The binder covers a patch of the antitoxin SocA-like Panacea domain-containing protein where hydrophobic side chains from several helices lie between a row of glutamates and the end of the chain.

The target sequence is: MLSCFDVAEYFLSLADEDAGDQISNSKLQKLVYYAQGFSLVLLGRSLFEERIEAWEHGPVVPDLYRKYRHHGSDGITTQSEIDYDKFSEEERELLDEVYECFGQFSAWKLKNLSHEEPPWKDYKGTIIPNDAMAEYFKTQVI

The starting design, an 84-residue minibinder with three helices, is: NEKLYEELKNLVEKSEKYIKKLKKEGIKPKKDPEKIANAEFGIRMGIKKLKRAIEKTKDNKELFKEYLERAIKLLKELREIKES

Structure prediction before any mutation:
């Protein structure tokens, strides 16, 4: 079982800083949220056990948010080494495709998208249950 | 395997209907970029599942291969719409 920190570090490793591709704390939260939601549907399980909460600016994993809070709205620059053997092939494929398809959007755009989605709308101010995420993301895999 | 086949068949067929609708109604990628991203994600994951199913299945490989070819075509079409 991965942690939310493992997933976050994976996404940060995919960002190409030389090409100006940076991930803010807010964008990271949205990518991690999408990774968890799609995993519940496509892998039949969660990627991590940490809970996702519906905050004012979108779905957030609180401990993950706090870890990167000091970056404010700036891109996170990290030199963490990734132990890719910790991830299954299917998990790496999922994370790569989440980044490929959704990493192109700004943090602002991803926030606005999540505000229109039932998991955030229905659980605003509380914990978003995995069942609610699975129900919604099942409809999004065409 | 029969459940997986039906799921992948439905994915490809739904994606074909969606892309046909986009072409008929005109292309508005800047107004609905999230729907296009969701569709691309689904098709890309479907392709990976189809390839894995072909590798593991001794029977019905040709059924999965047909949908794989259709899914690859759909991905190419969707990316062209995205870039237009």

Nothing here is measured: all structures and effects on binding are computed predictions.

At the start, the binder's second helix makes nearly all the contacts. Its Phe41 lies among target Phe38, Leu42, Leu94, Glu97, Val98, Cys101 and Phe102, while its Arg44, Lys48 and Arg52 form salt bridges with the target's glutamates. Each trial edits the best design so far, the incumbent, and is compared with it.

Do Ser15 to Ile, Arg52 to Lys and Glu83 to Ser leave binding unchanged? No, predicted binding goes down, and the starting design stays. Beforehand, binder Ser15 in the first helix grazes target Ile142, Arg52 pairs with target Glu90 and Glu93, and Glu83 in the third helix has no lasting contact. The variant cannot be placed reliably on the target, so its contacts offer no explanation.

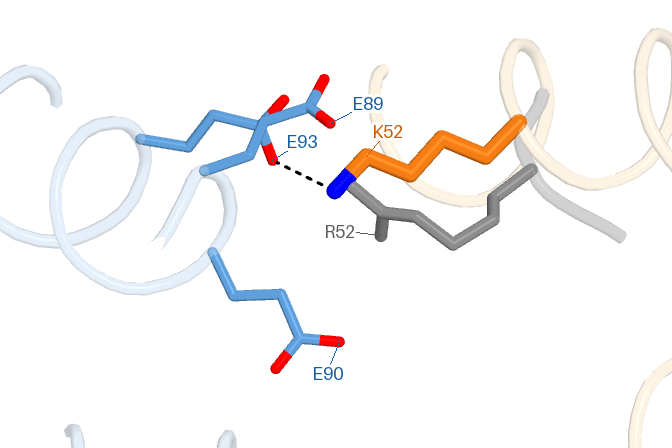
Binder Arg52 to Lys is shown near target Glu89, Glu90 and Glu93, with the old side chain gray, the new one orange and target residues blue. Dashes in these pictures mark polar contacts in a single prediction; some don't hold up in repeat predictions, and the text doesn't count them.

Do Leu11 to Arg, Ala37 to His, Arg44 to Lys and Met45 to Asn hurt or help? They hurt predicted binding badly and are dropped. In the incumbent, Leu11 touches target Ile142, Ala37 meets target Phe102 and Phe105, Arg44 pairs with target Glu97, and Met45 rests on target Leu42, Leu94 and Glu97. No dependable bound structure emerges for the variant. Putting polar or charged groups at hydrophobic contacts is a plausible cause, though no single edit can be blamed.

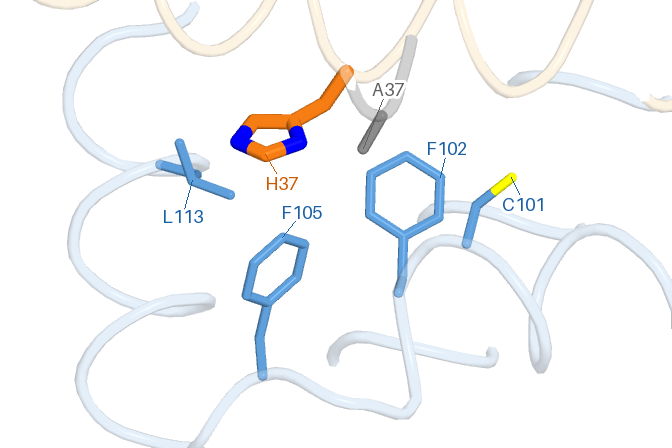
Binder Ala37 to His is shown with target Cys101, Phe102, Phe105 and Leu113.

Is the variant with Asn38 to Ser, Gly42 to Ser and Arg79 to Lys a poorer binder than the incumbent? No, it is predicted to be far better, and it takes over. Binder position 38 gives up a hydrogen bond to target Gln140 but still touches it. Where binder Gly42 only brushes target Val141, serine lies against target Ile142 and hydrogen bonds to its backbone. Binder position 79 stays out of the interface, and binder Phe41 loses target Leu94. Securing the target's tail may explain the gain, but the edits are not tested separately.

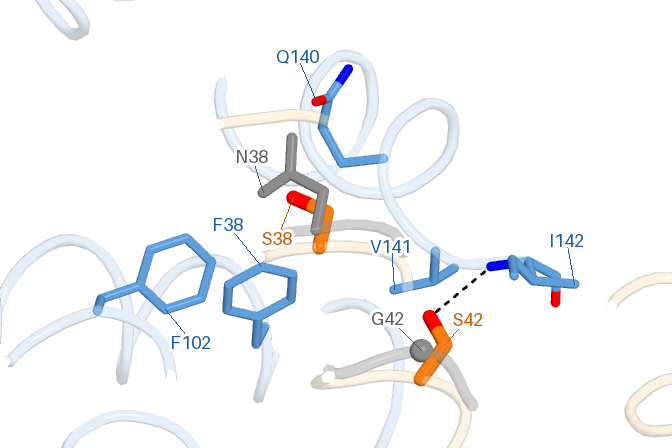
Binder Asn38 to Ser and Gly42 to Ser are shown with target Phe38, Phe102, Gln140, Val141 and Ile142.

Is the Phe41 to Leu variant worth synthesizing for tighter binding? Likely yes: it is predicted to bind better and becomes the incumbent. Leucine keeps the contacts with target Phe38, Glu97, Val98, Cys101 and Phe102, although both it and binder Met45 lose target Leu42. Meanwhile, binder Lys35 gains hydrogen bonds to the backbone of target Thr139 and Gln140. The smaller hydrophobic side chain may let the helix settle more comfortably.

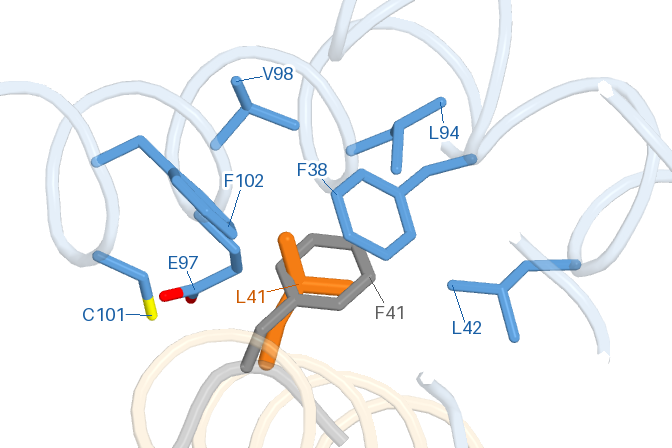
Binder Phe41 to Leu is shown among target Phe38, Leu42, Leu94, Glu97, Val98, Cys101 and Phe102.

Would Tyr18 to Arg, Ala39 to Leu and Arg52 to Asn be a step backward? Yes, predicted binding worsens sharply, so the incumbent stays. In the binder's first helix, Arg18 hydrogen bonds to the backbone of target Gln140 and Ile142, where tyrosine only skims Ile142. However, binder positions 39 and 11 lose their packing against Ile142, Asn52 cannot keep the salt bridge to target Glu93, and Lys35 loses its bond to target Thr139. These losses seem to outweigh the new bonds, perhaps because the bulkier Leu39 displaces the tail.

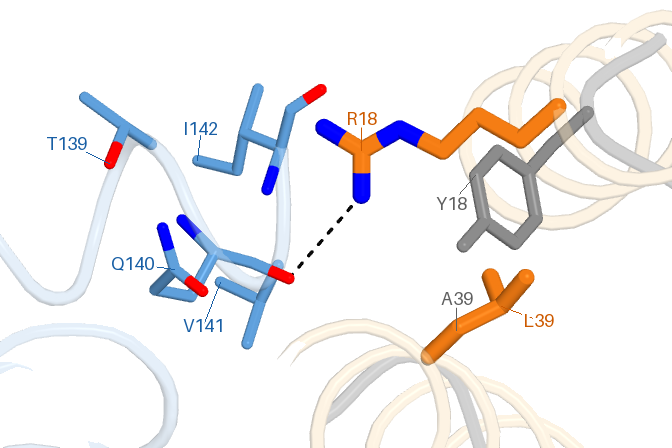
Binder Tyr18 to Arg and Ala39 to Leu are shown beside target Thr139 through Ile142.

Do Lys35 to Leu, Ser42 to Thr and Lys48 to Gln leave binding unchanged? Yes, it is predicted to be about the same, and the edits are not kept. Binder Leu35 still touches target Gln140 but has no amine for the backbone hydrogen bonds. Thr42 retains a hydroxyl and the bond to target Ile142, while Gln48 replaces the salt bridge to target Glu97 with a hydrogen bond. Elsewhere, binder Leu41 trades target Phe102 for target Leu42. Small gains and losses may cancel.

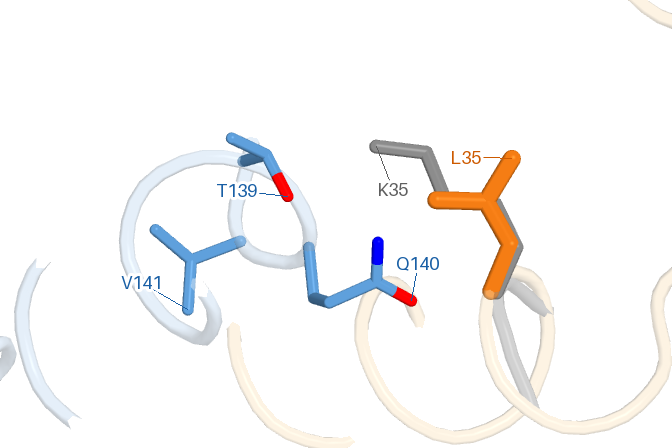
Binder Lys35 to Leu is shown with target Thr139, Gln140 and Val141.

Do Ser15 to Ala, Tyr18 to Phe, Glu34 to Gly and Lys51 to Arg hurt or help? They help predicted binding, and all are carried forward. Binder Ala15 and Phe18, each shedding a hydroxyl, now sit against target Ile142, which their predecessors hardly reach. Gly34 gives up the glutamate's packing on target Leu113 and hydrogen bond to target Tyr136, but also removes a negative charge close to target Glu117. Binder position 51 has no stable contact either way. Better hydrophobic packing and less repulsion could both contribute.

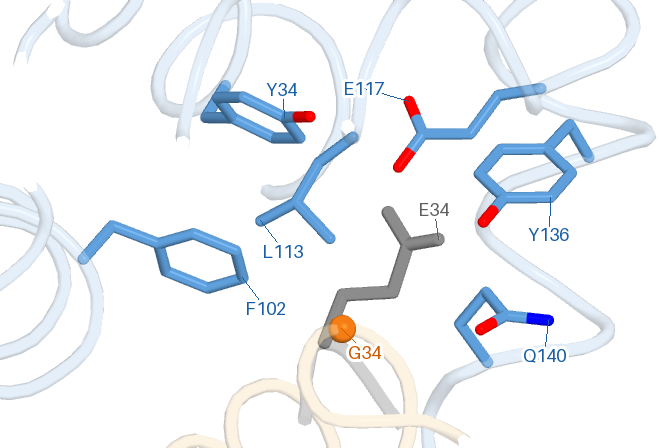
Binder Glu34 to Gly is shown with target Tyr34, Phe102, Leu113, Glu117, Tyr136 and Gln140.

Is the Leu63 to Lys variant a poorer binder than the incumbent? No, it is predicted to be roughly equivalent, and the incumbent remains. This position in the binder's third helix does not engage the target with either side chain, which probably explains the result.

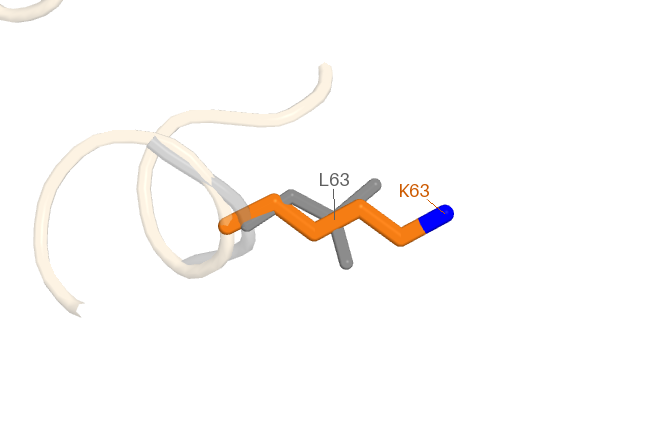
Binder Leu63 to Lys is shown, with no target residue near enough to draw.

Is Leu41 to Met worth making for tighter binding? No, it is expected to bind worse, and leucine stays. The longer methionine reaches target Leu42 and Leu94 but loses target Phe102. A similar loss accompanies an earlier neutral trial, so the contacts alone do not settle the cause. Compact, branched leucine may fit better, and flexible methionine may pay more for being held still.

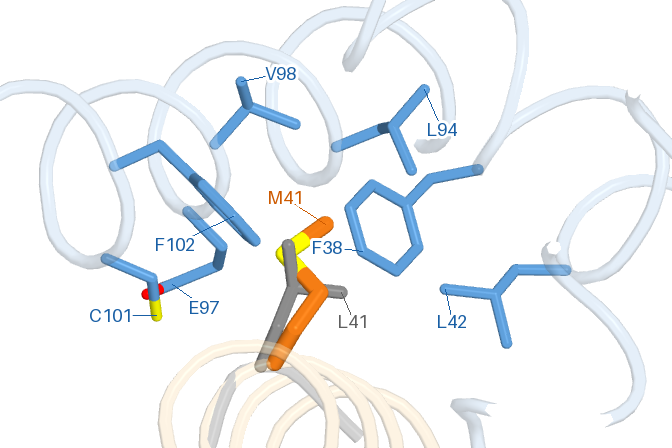
Binder Leu41 to Met is shown among target Phe38, Leu42, Leu94, Glu97, Val98, Cys101 and Phe102.

Would Leu22 to Val be a step backward? No, the prediction is more like standing still, and the edit is set aside. Although it belongs to the binder's first helix, position 22 makes no lasting target contact before or after it is shortened.

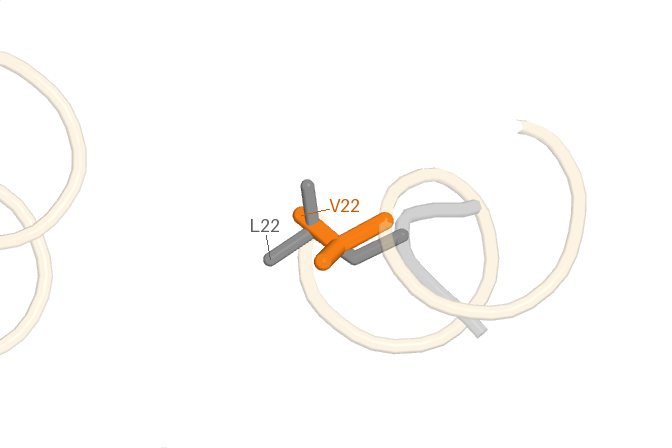
Binder Leu22 to Val is shown without any nearby target residue.

Is binding unchanged by Leu11 to Phe, Ala15 to Phe, Ala37 to Tyr and Leu41 to Val? No, modelled binding falls, and the incumbent holds. Binder Phe11, like the leucine before it, only grazes target Ile142, and Phe15 loses alanine's closer contact there. Tyr37 keeps target Phe102 and Phe105, while the shorter Val41 loses target Glu97. Binder Lys35 also loses its bond to target Gln140, and binder Ser42 its packing against Ile142. The added rings may crowd the interface, though their effect cannot be separated from valine's.

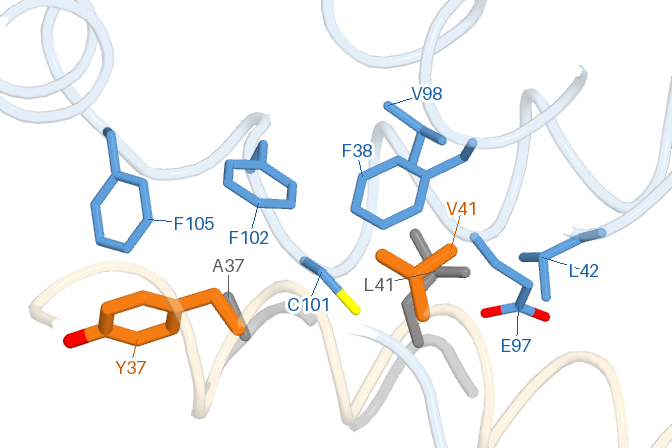
Binder Leu41 to Val and Ala37 to Tyr are shown with target residues including Phe38, Glu97, Phe102 and Phe105.

Does Lys31 to Glu hurt or help? Neither, by prediction, so lysine stays. The edit reverses a charge in a binder loop, but neither side chain has a steady partner on the target.

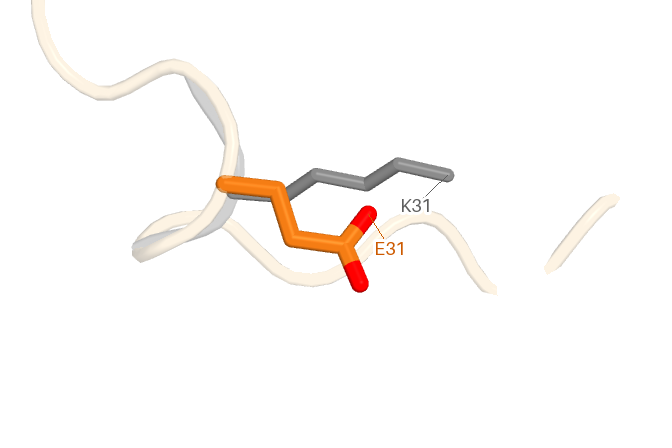
Binder Lys31 to Glu is shown, with the target too distant to draw.

Do Lys35 to Phe, Glu40 to Leu and Leu41 to Ala make a poorer binder than the incumbent? Yes, a far poorer one is predicted, and the edits are discarded. In the incumbent, Lys35 bonds to the target's tail, Glu40 touches target Cys101, and Leu41 fills the hydrophobic patch. The variant's placement is too uncertain to yield contacts. Alanine probably leaves the patch underfilled, and phenylalanine cannot make lysine's hydrogen bonds, but neither effect is isolated.

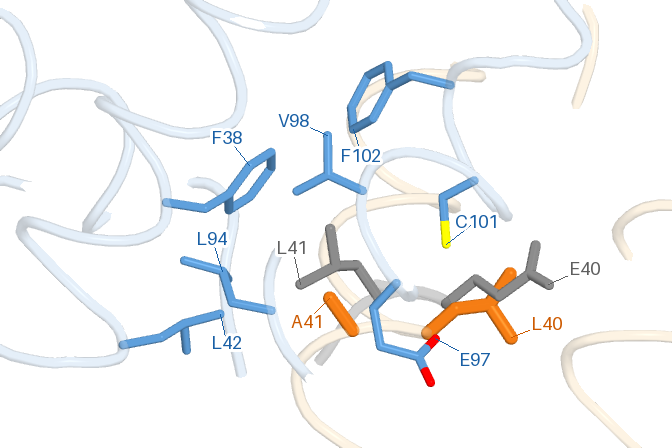
Binder Leu41 to Ala and Glu40 to Leu are shown with target residues including Phe38, Val98, Cys101 and Phe102.

Is a variant with Glu40 to Asn, Leu41 to Phe and Arg52 to Lys worth synthesizing? No, it is predicted to bind worse and is not adopted. Binder Asn40 still touches target Cys101, and Lys52 preserves the salt bridges to target Glu89 and Glu93. Phe41 gains target Leu42 but loses target Phe102, and binder Lys35 lets go of target Thr139 and Gln140. Since those bonds first appear when leucine replaces phenylalanine, the returning ring is a reasonable suspect.

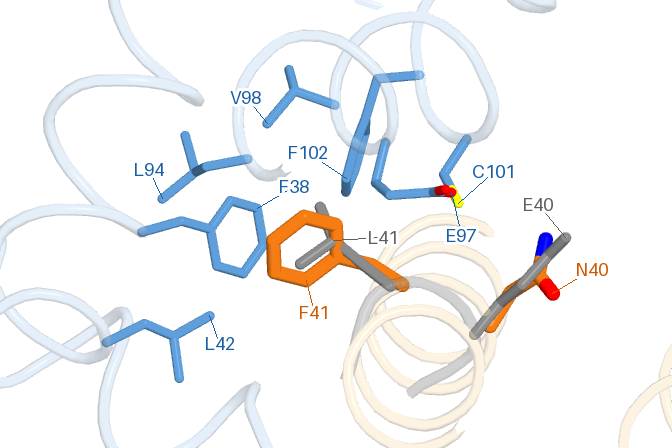
Binder Leu41 to Phe and Glu40 to Asn are shown with target residues including Phe38, Leu42, Cys101 and Phe102.

Would Gly26 to Asn set the binder back? No, computed binding stays about level, and glycine is retained. This binder loop position has no persistent target contact in either form, and it appears to tolerate a side chain.

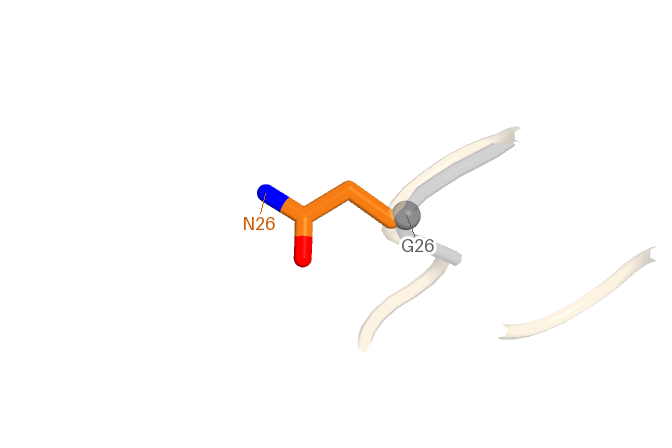
Binder Gly26 to Asn is shown, with no target residue in range.

Does Ile72 to Glu leave binding unchanged? Yes, the prediction is much the same, and the incumbent stands. Neither residue at this position in the binder's third helix engages the target. A hydrogen bond appears between binder Lys82 and target Gln104, without evident benefit.

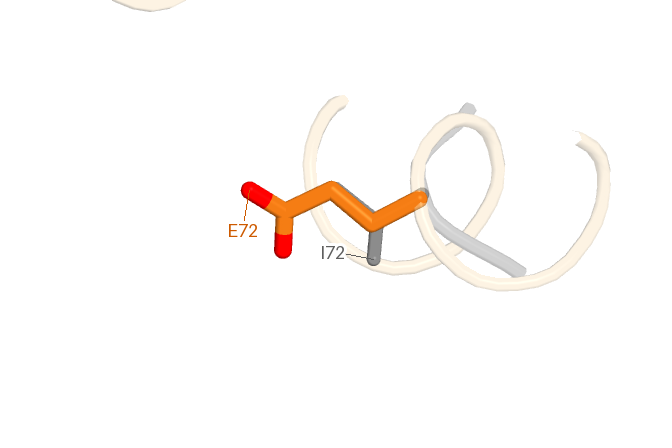
Binder Ile72 to Glu is shown without neighbouring target residues.

The best design overall carries Ser15 to Ala, Tyr18 to Phe, Glu34 to Gly, Asn38 to Ser, Phe41 to Leu, Gly42 to Ser, Lys51 to Arg and Arg79 to Lys. It is predicted to bind far better than the starting design, with a confidently modelled interface.

Its sequence is: NEKLYEELKNLVEKAEKFIKKLKKEGIKPKKDPGKIASAELSIRMGIKKLRRAIEKTKDNKELFKEYLERAIKLLKELKEIKES

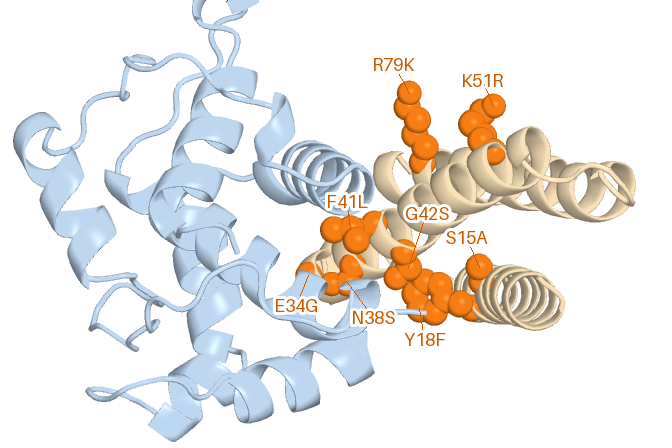
The whole final complex is shown with the target pale blue, the binder pale orange and the side chains that differ from the start as orange spheres.

Against this target, the predictions favor a helix with a medium-sized hydrophobic residue at binder position 41, facing target Phe38, Val98, Cys101 and Phe102. Leucine beats phenylalanine and methionine in single edits, and variants containing valine or alanine also fare worse. Binder Ala37 and Met45 extend this nonpolar face, while positive side chains at 44, 48 and 52 meet target Glu89, Glu93, Glu97 and Glu100.

The predictions also favor holding the target's tail, although that evidence comes from combined edits. A small hydroxyl-bearing residue at binder position 42 bonds to the backbone of target Ile142, and binder Ala15, Phe18 and Ala39 surround that residue. Binder Ser38 touches target Gln140, and Lys35 adds backbone bonds, though one variant loses them at no net cost. The things to avoid appear to be bulk at binder positions 15 and 39, polar replacements on the nonpolar face, and a negative charge at 34 beside target Glu117. Single edits away from the interface make little predicted difference.